Q: The target is the CheW-like domain of Helicobacter pylori sensor histidine kinase CheAY: IIQALLVGVQEEYYAIPLSSVLETVRISQDEIYTVDGKSVLRLRDEVLSLVRLSDIFKVDAILESNSDVYVVIIGLADQKIGVIVDYLIGQEEVVIKSLGYYLKNTRGIAGATVRGDGKITLIVDVGAMMDMAKS

The starting antibody Fv, numbered sequentially along each chain, is: VH: QVQLVQSGAEVKKPGASVKVSCKASGYTFPSDAIHWVRQAPGQGLEWMGRIFPKGGYTKYAPRLQDRVTMTRDTSTSTVYMELSSLRSEDTAVYYCARGMFETGPEYWGQGTTVTVSS VL: DVVMTQSPLSLPVTLGQPASISCKSSQSLVNFNGDNALHWFQQRPGQSPRRLIYKGSNRSSGVPDRFSGSGSGTDFTLKISRVEAEDVGVYYCMQTLLTPYTFGQGTRLEIK

Modelled complex:
């Protein structure tokens, strides 16, 4: 059982371990720019590397350039990155199930929990997110 | 202008079920939750649960979770709350309300009176 | 469950005078963003609730500036600087930090 921040991309929901969440911000997509092929955001005198959750999990993210998005800022040790999502659902207590056969080959997944409708919500692997932002 | 319009008043017998609808109009941003809150006569407000209409994610108050079901019909911009195994204590005005968790329910429906009597 | 305790439960006030309503939570309502997940609602007689204040201190659109919210963590206050006849009703605080979301018992404001 962990506390998590539940987020949405299109019609899918993901859980980010709350222990790794530093803050969230709402930004315009115009505030995202590219350095050496990587998305970044300038926030309070820092430049944050960004990863899009939709890209990681191959979800079709049809966002207009003038749409706002949320950035979940996560940290591990002395590093931090931003994870771009479509919406924030809220913090919830989730029960982690061990990775099943279905989840074995999915990079970026630490586990799963079952939604109230019986569907699976995937718990994000923060370490993997950090690694993806570096590459 | 956002409006939430609820279905009309209901009178039910104990043991029956009731299904209340909440239709959104003027609503252009689907990321908000729809909450259900009830108020027994002369009493305060009780949160029953919420649904995110996009995706259908639900969370119910533990006191009610084995009797309440919330659903949505995205084609009609309508959410539903169904409460089963009704008791006289379920007599209340039932509200739907829209809002994000950060800001709480901002827009409220007009309320639906449900009376449970023998 | 987070318990929300309001005081007073009954608040008779003379027109034009200030009013103050307290709301105390059983645990801190500061969320991961540093915001207070505490909101205030007004319910006039025979009407649906109306949000007055969100995140402890932010006034909703269309709410007169005589309404203000303050406090942080576990202790919150709603103030009305000069009570008007239209302010009669019941006032509720609500937390949205942890489900089940919970309300205070309500404070009935009356003109004496």

A: All structures and changes in binding here are computed predictions, unconfirmed by measurement.

Q: In CDR-H2, VH F52 rests against target I89. Does VH F52->L disrupt association?

A: Yes, predicted association suffers, so the parent sequence stays. Leucine keeps target I89 and adds Y13, so the contacts don't explain the loss.

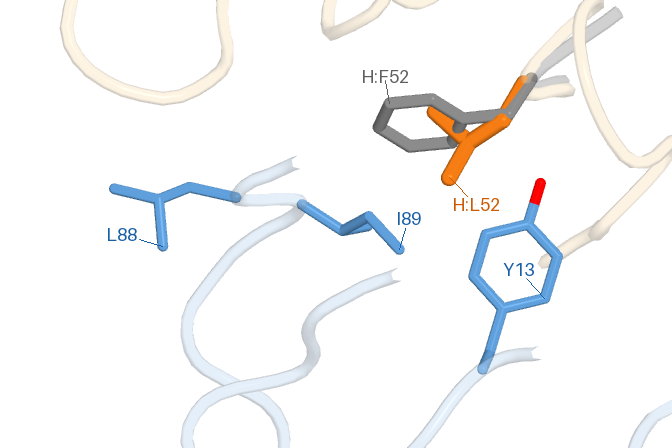
VH F52->L, with the old side chain gray, the new one orange, and target Y13, L88 and I89 blue. In every panel, a dashed line is a polar contact in that particular model; the text counts only contacts that most of the models share.

Q: VH G56 in CDR-H2 grazes target Y13 and D117, while VL F32 in CDR-L1 nestles among target L5, L18, V21 and T24. What does VH G56->P/VL F32->Y do to the complex's strength?

A: It is predicted to strengthen it, and both mutations carry forward. Proline only brushes target Y13. Tyrosine keeps the hydrophobic contacts and adds hydrogen bonds to target T24 and, through backbone, Q91. These may help, though this mutant cannot separate the two mutations.

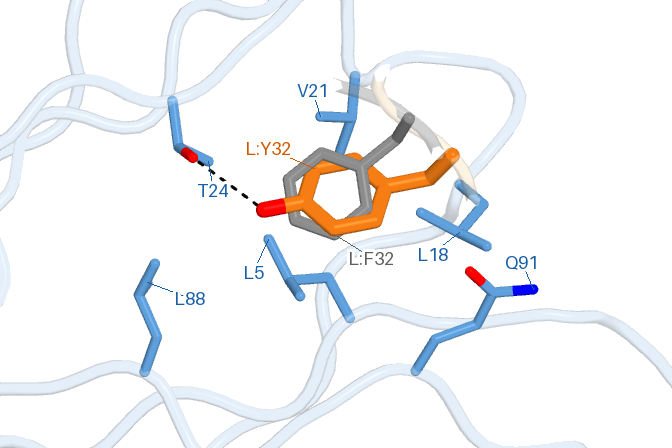
VL F32->Y among target L5, L18, V21, T24 and Q91.

Q: VH R50 in CDR-H2 forms a salt bridge with target E92. With VH R50->I, would the binder hold more firmly?

A: Yes, the prediction is a firmer hold, and this becomes the parent sequence. Isoleucine makes no lasting target contact, but VH D32 pairs with target R26 and VH K54 meets target D86, suggesting an indirect benefit.

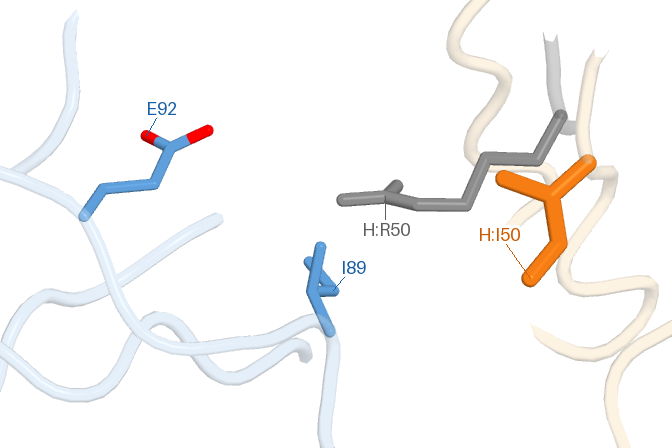
VH R50->I near target I89 and E92.

Q: VH F52 now touches target Y87, L88 and I89. Its loop neighbor VH K54 touches target D86 and Y87 and hydrogen-bonds to the D68 and D86 backbones. Does VH F52->L/VH K54->S retain less affinity than the parent sequence?

A: Yes, far less, as modelled. The binder shifts, and both new residues reach only target Y87. Shortening both side chains probably removes support for the loop.

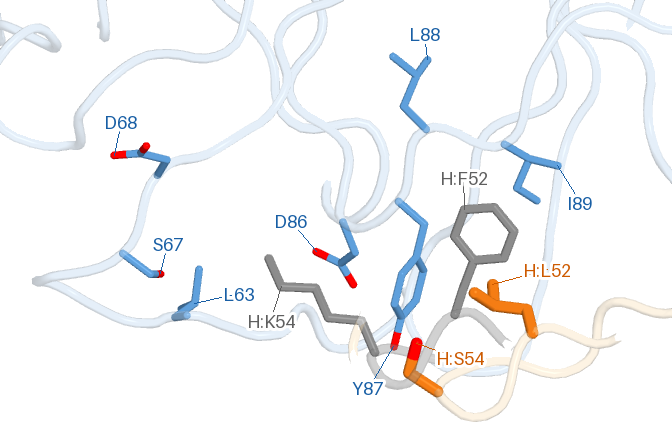
VH F52->L/VH K54->S near target D68, D86, Y87, L88 and I89.

Q: VH Y57 in CDR-H2 contacts target L6, Y13, Y87 and I89 and hydrogen-bonds to R115. VH F101 in CDR-H3 covers target L88, I89 and G90. Does VH Y57->F/VH F101->H disrupt association?

A: Yes, computed association weakens. Phenylalanine loses target Y87 and the R115 hydrogen bond, while histidine bonds to the target's L88 and I89 backbones. The missing hydroxyl or a more polar ring on a hydrophobic patch could be responsible.

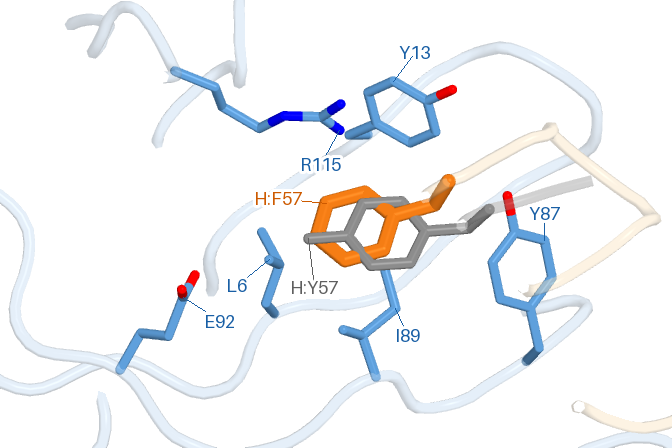
VH Y57->F among target L6, Y13, Y87, I89 and R115.

Q: VH P56 now shares a backbone hydrogen bond with target Y13. What does VH P56->K do to the complex?

A: It probably weakens predicted binding. Lysine lies against target E11, but the backbone bond disappears, as does the bridge from VH D32 to target R26, perhaps outweighing the gain.

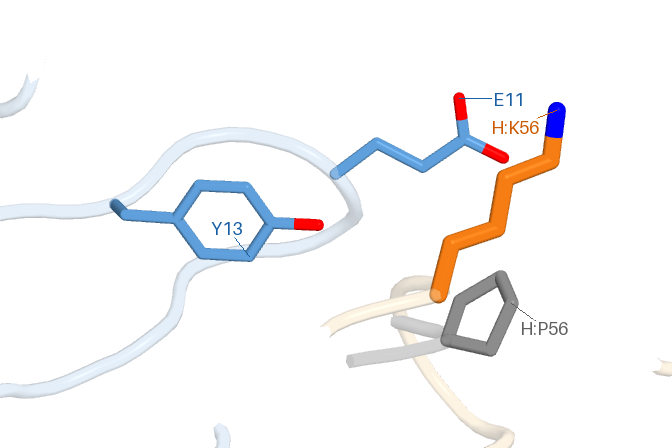
VH P56->K beside target E11 and Y13.

Q: VL A37 in CDR-L1 has no persistent target contact. Would VL A37->S give a firmer hold?

A: No, the modelled hold is probably looser. Serine also stays off the target, while VH F52 loses target L88 and I89, so any effect seems indirect.

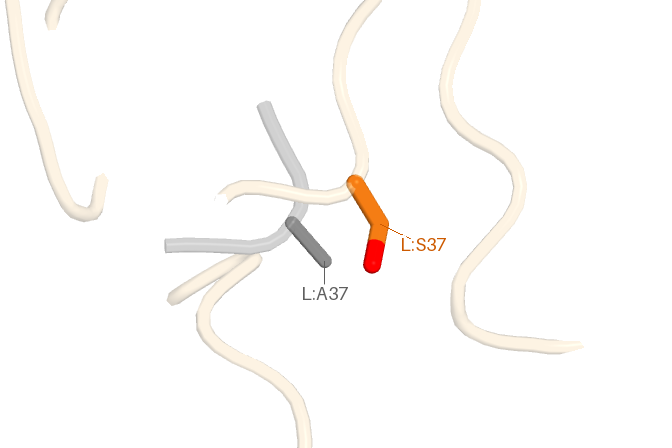
VL A37->S, with no target residue close enough to draw.

Q: VL Y32 sits in its hydrophobic patch, bonded to target T24 and Q91. Does the reversion VL Y32->F retain less affinity?

A: Yes, predicted affinity falls. Phenylalanine keeps target L5, L18, V21 and T24 but loses both hydrogen bonds, suggesting that the hydroxyl suits this patch's polar edge.

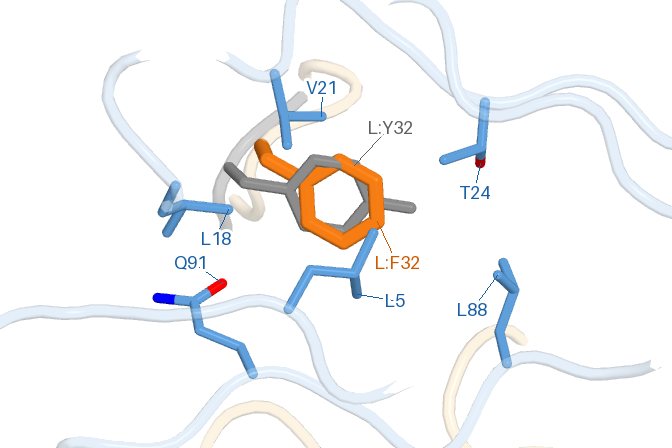
VL Y32->F among target L5, L18, V21, T24 and Q91.

Q: VH G55 in CDR-H2 skims target Q10, E11 and Y87. Does VH G55->H disrupt association?

A: No, predicted association is about unchanged, and the parent sequence stays. Histidine bonds to the target's Q10 and E12 backbones and touches E11, Y13 and Y87. VH F52 loses target Y87 and L88, possibly cancelling those gains.

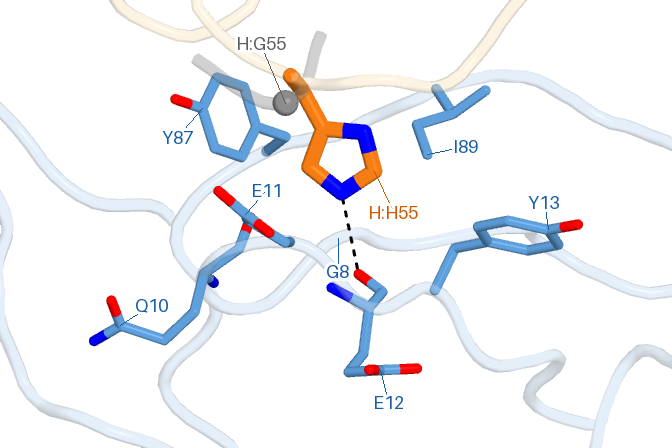
VH G55->H near target Q10, E11, E12, Y13 and Y87.

Q: VH F52 lies across target Y87, L88 and I89. What does VH F52->V do to the complex's strength?

A: Nothing notable in the prediction, so phenylalanine stays. Valine keeps only target Y87, but VL L98 and VL T99 gain contacts with target E92, which may compensate.

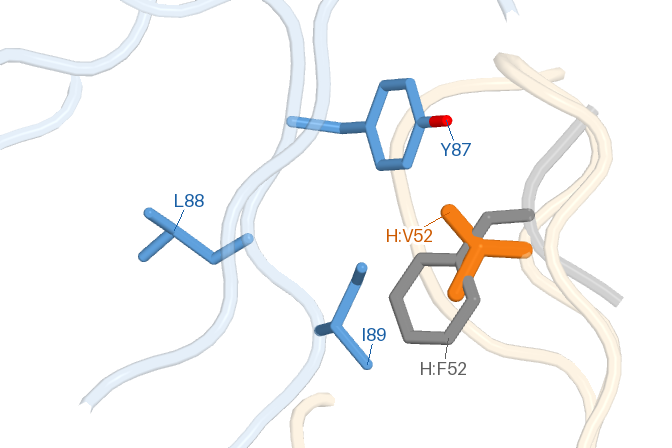
VH F52->V beside target Y87, L88 and I89.

Q: VH F52 and VH Y57 together cover target L6, Y13, Y87, L88, I89 and R115. Would VH F52->M/VH Y57->I hold more firmly?

A: No, it is expected to hold far less firmly, and no reliable bound arrangement emerges. Losing both rings may remove too much packing surface.

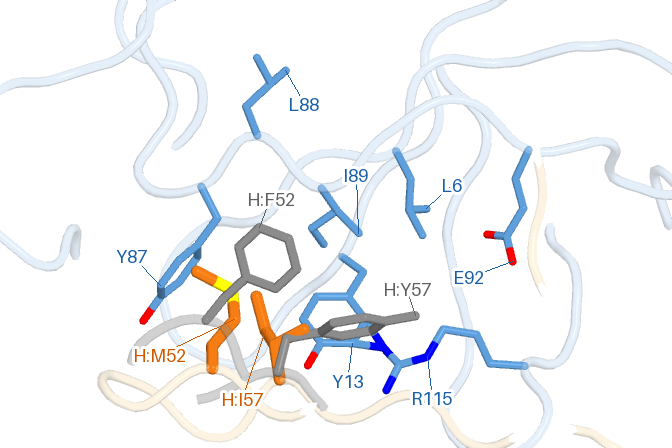
VH F52->M/VH Y57->I with target L6, Y13, Y87, I89 and R115.

Q: VL Y32 bonds to target T24 and Q91, and VL L97 in CDR-L3 touches that same Q91. Does VL Y32->F/VL L97->I retain less affinity?

A: No, computed affinity is about equal, and the parent sequence stays. Isoleucine still touches target Q91, and phenylalanine keeps the backbone bond there. VL N33 gains a bond to the target's T24 backbone, perhaps offsetting the lost hydroxyl.

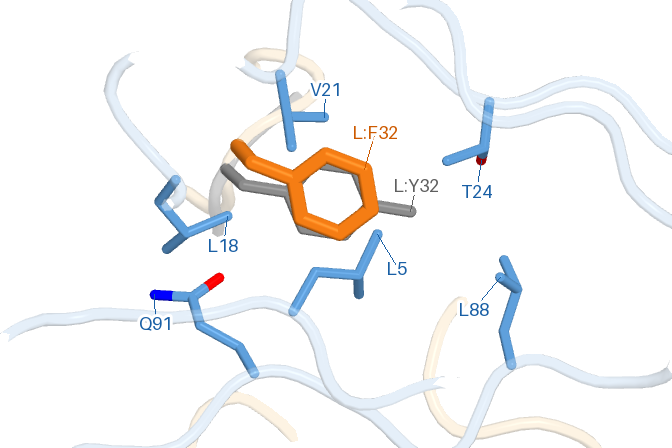
VL Y32->F near target L5, L18, V21, T24 and Q91.

Q: VH K54 engages target D68, D86 and Y87, while VL N31 in CDR-L1 hardly reaches target Q91. Does VH K54->W/VL N31->H disrupt association?

A: Yes, severely, by prediction, and the binder cannot be placed with confidence. Bulky, neutral tryptophan may fit poorly by the target's aspartates, though histidine could contribute.

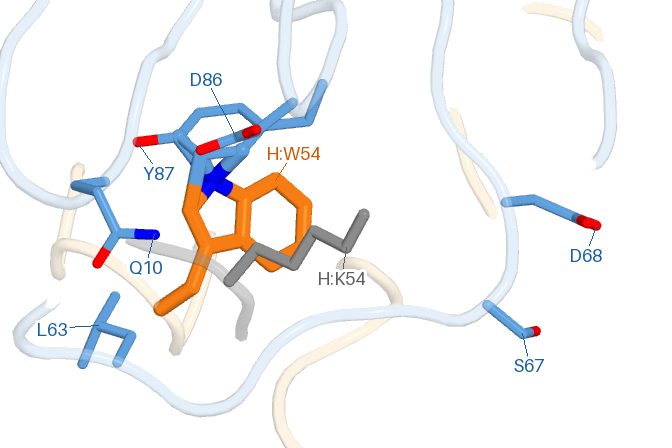
VH K54->W with target L63, D68, D86 and Y87.

Q: VH K54 has those same partners, and VL N33 in CDR-L1 lightly brushes target L22, E23 and T24. What does VH K54->N/VL N33->Y do to the complex?

A: It greatly weakens predicted binding, leaving no trustworthy contacts to read. Asparagine lacks lysine's reach and charge, and tyrosine may crowd its site; either could matter.

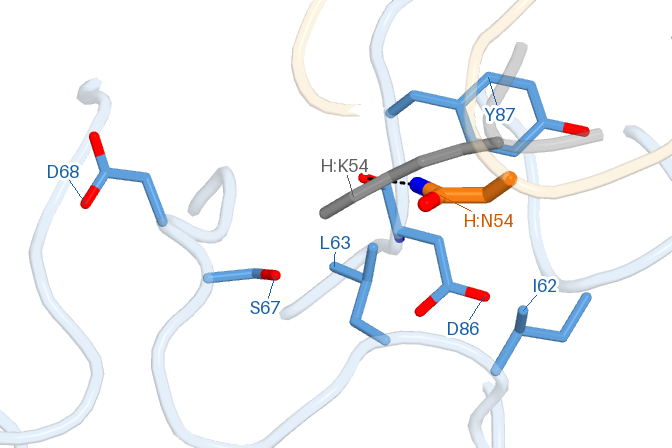
VH K54->N with target L63, D68, D86 and Y87.

Q: VH P30 in CDR-H1 touches target L63, and VH P56 has its backbone bond with target Y13. Would VH P30->L/VH P56->G hold more firmly?

A: Yes, the modelled hold is firmer, and both mutations enter the parent sequence. Leucine keeps target L63, and glycine only grazes Y13. VH G55 now makes a backbone bond with target Y13, and framework VH R72 forms a salt bridge with target E11. Removing two prolines may let the loops settle, though neither mutation can be credited alone.

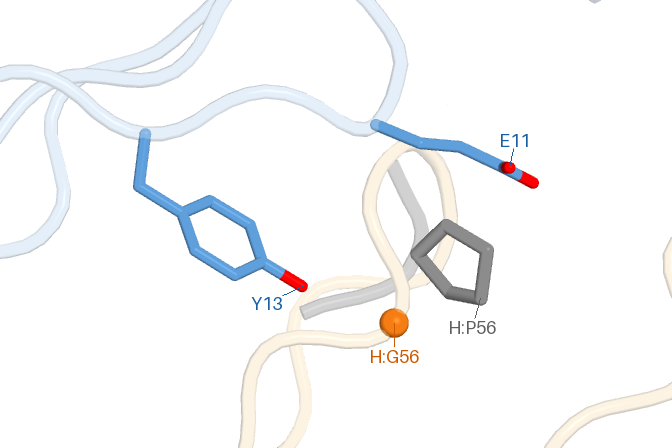
VH P56->G beside target E11 and Y13.

Q: In CDR-H2, backbone hydrogen bonds now join VH G55 to target Y13 and Y87, and VH T58 to target R115. Does VH G55->Y/VH T58->E retain less affinity?

A: Yes, predicted affinity drops. Those bonds vanish as tyrosine takes up target Q10, L63, D86 and Y87, apparently displacing VH K54. Glutamate pairs with target K119 but sits near D117, which may repel it.

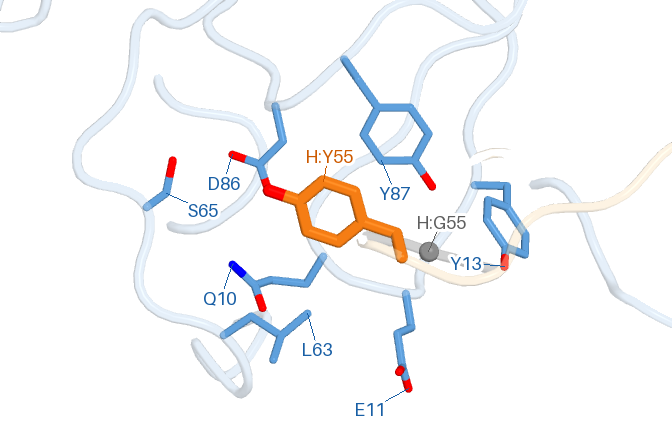
VH G55->Y among target Q10, Y13, L63, D86 and Y87.

Q: VH G55 has those backbone bonds, and VL L97 now scarcely meets target Q91. Does VH G55->R/VL L97->Q disrupt association?

A: Yes, computed association is far weaker. Glutamine stays at the margin, while arginine bonds to target Q10 and covers L63 and Y87. VH K54 again loses target L63, D86 and Y87, suggesting competition for that surface.

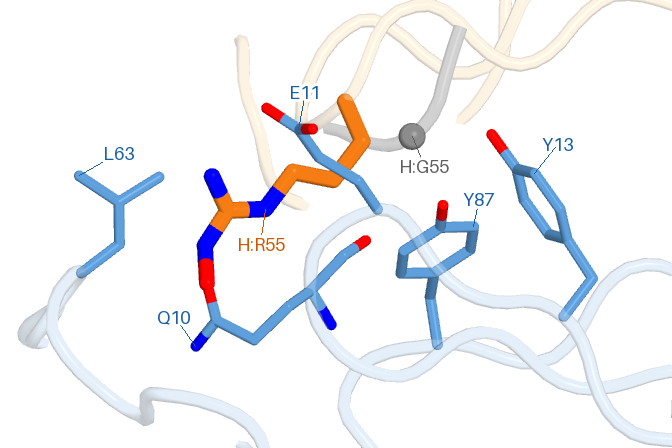
VH G55->R among target Q10, Y13, L63 and Y87.

Q: Which design comes out best overall?

A: The one carrying VH P30->L/VH R50->I/VL F32->Y, with VH G56 restored. It is predicted to bind far better than the start, with moderate confidence in its interface: VH: QVQLVQSGAEVKKPGASVKVSCKASGYTFLSDAIHWVRQAPGQGLEWMGIIFPKGGYTKYAPRLQDRVTMTRDTSTSTVYMELSSLRSEDTAVYYCARGMFETGPEYWGQGTTVTVSS VL: DVVMTQSPLSLPVTLGQPASISCKSSQSLVNYNGDNALHWFQQRPGQSPRRLIYKGSNRSSGVPDRFSGSGSGTDFTLKISRVEAEDVGVYYCMQTLLTPYTFGQGTRLEIK

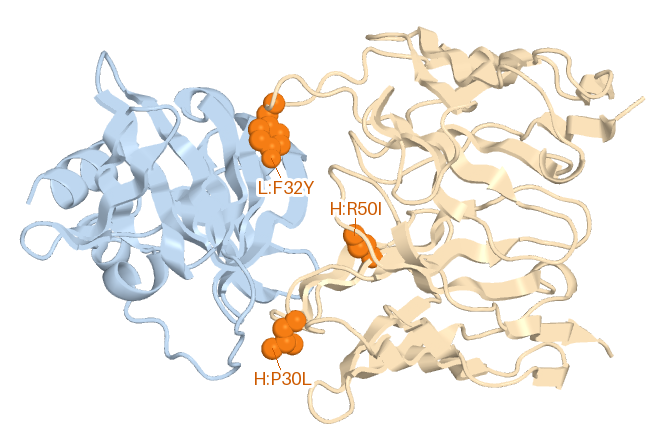
The final complex, with the target pale blue, the binder pale orange and side chains that differ from the start as orange spheres.

Q: What does this target want from a binder?

A: The predictions favor aromatic rings on its hydrophobic patches: VH F101 on target L88, I89 and G90, VH Y57 on target L6, Y13 and I89, and VL Y32 on target L5, L18 and V21. The two tyrosines also hydrogen-bond to target R115 and T24, respectively. VH F52 covers target Y87 and I89; valine is tolerated there, although leucine fares worse in the starting design.

They also favor long, positive side chains at VH K54 and VH R72, facing target D86 and E11, and glycine at VH 55 for close backbone bonding, with histidine tolerated. Isoleucine beats arginine at VH 50 despite the lost salt bridge.

They disfavor replacing VH K54, crowding it with tyrosine or arginine at VH 55, and removing the rings of VH F52 and VH Y57 together, though each of these warnings rests on paired mutations.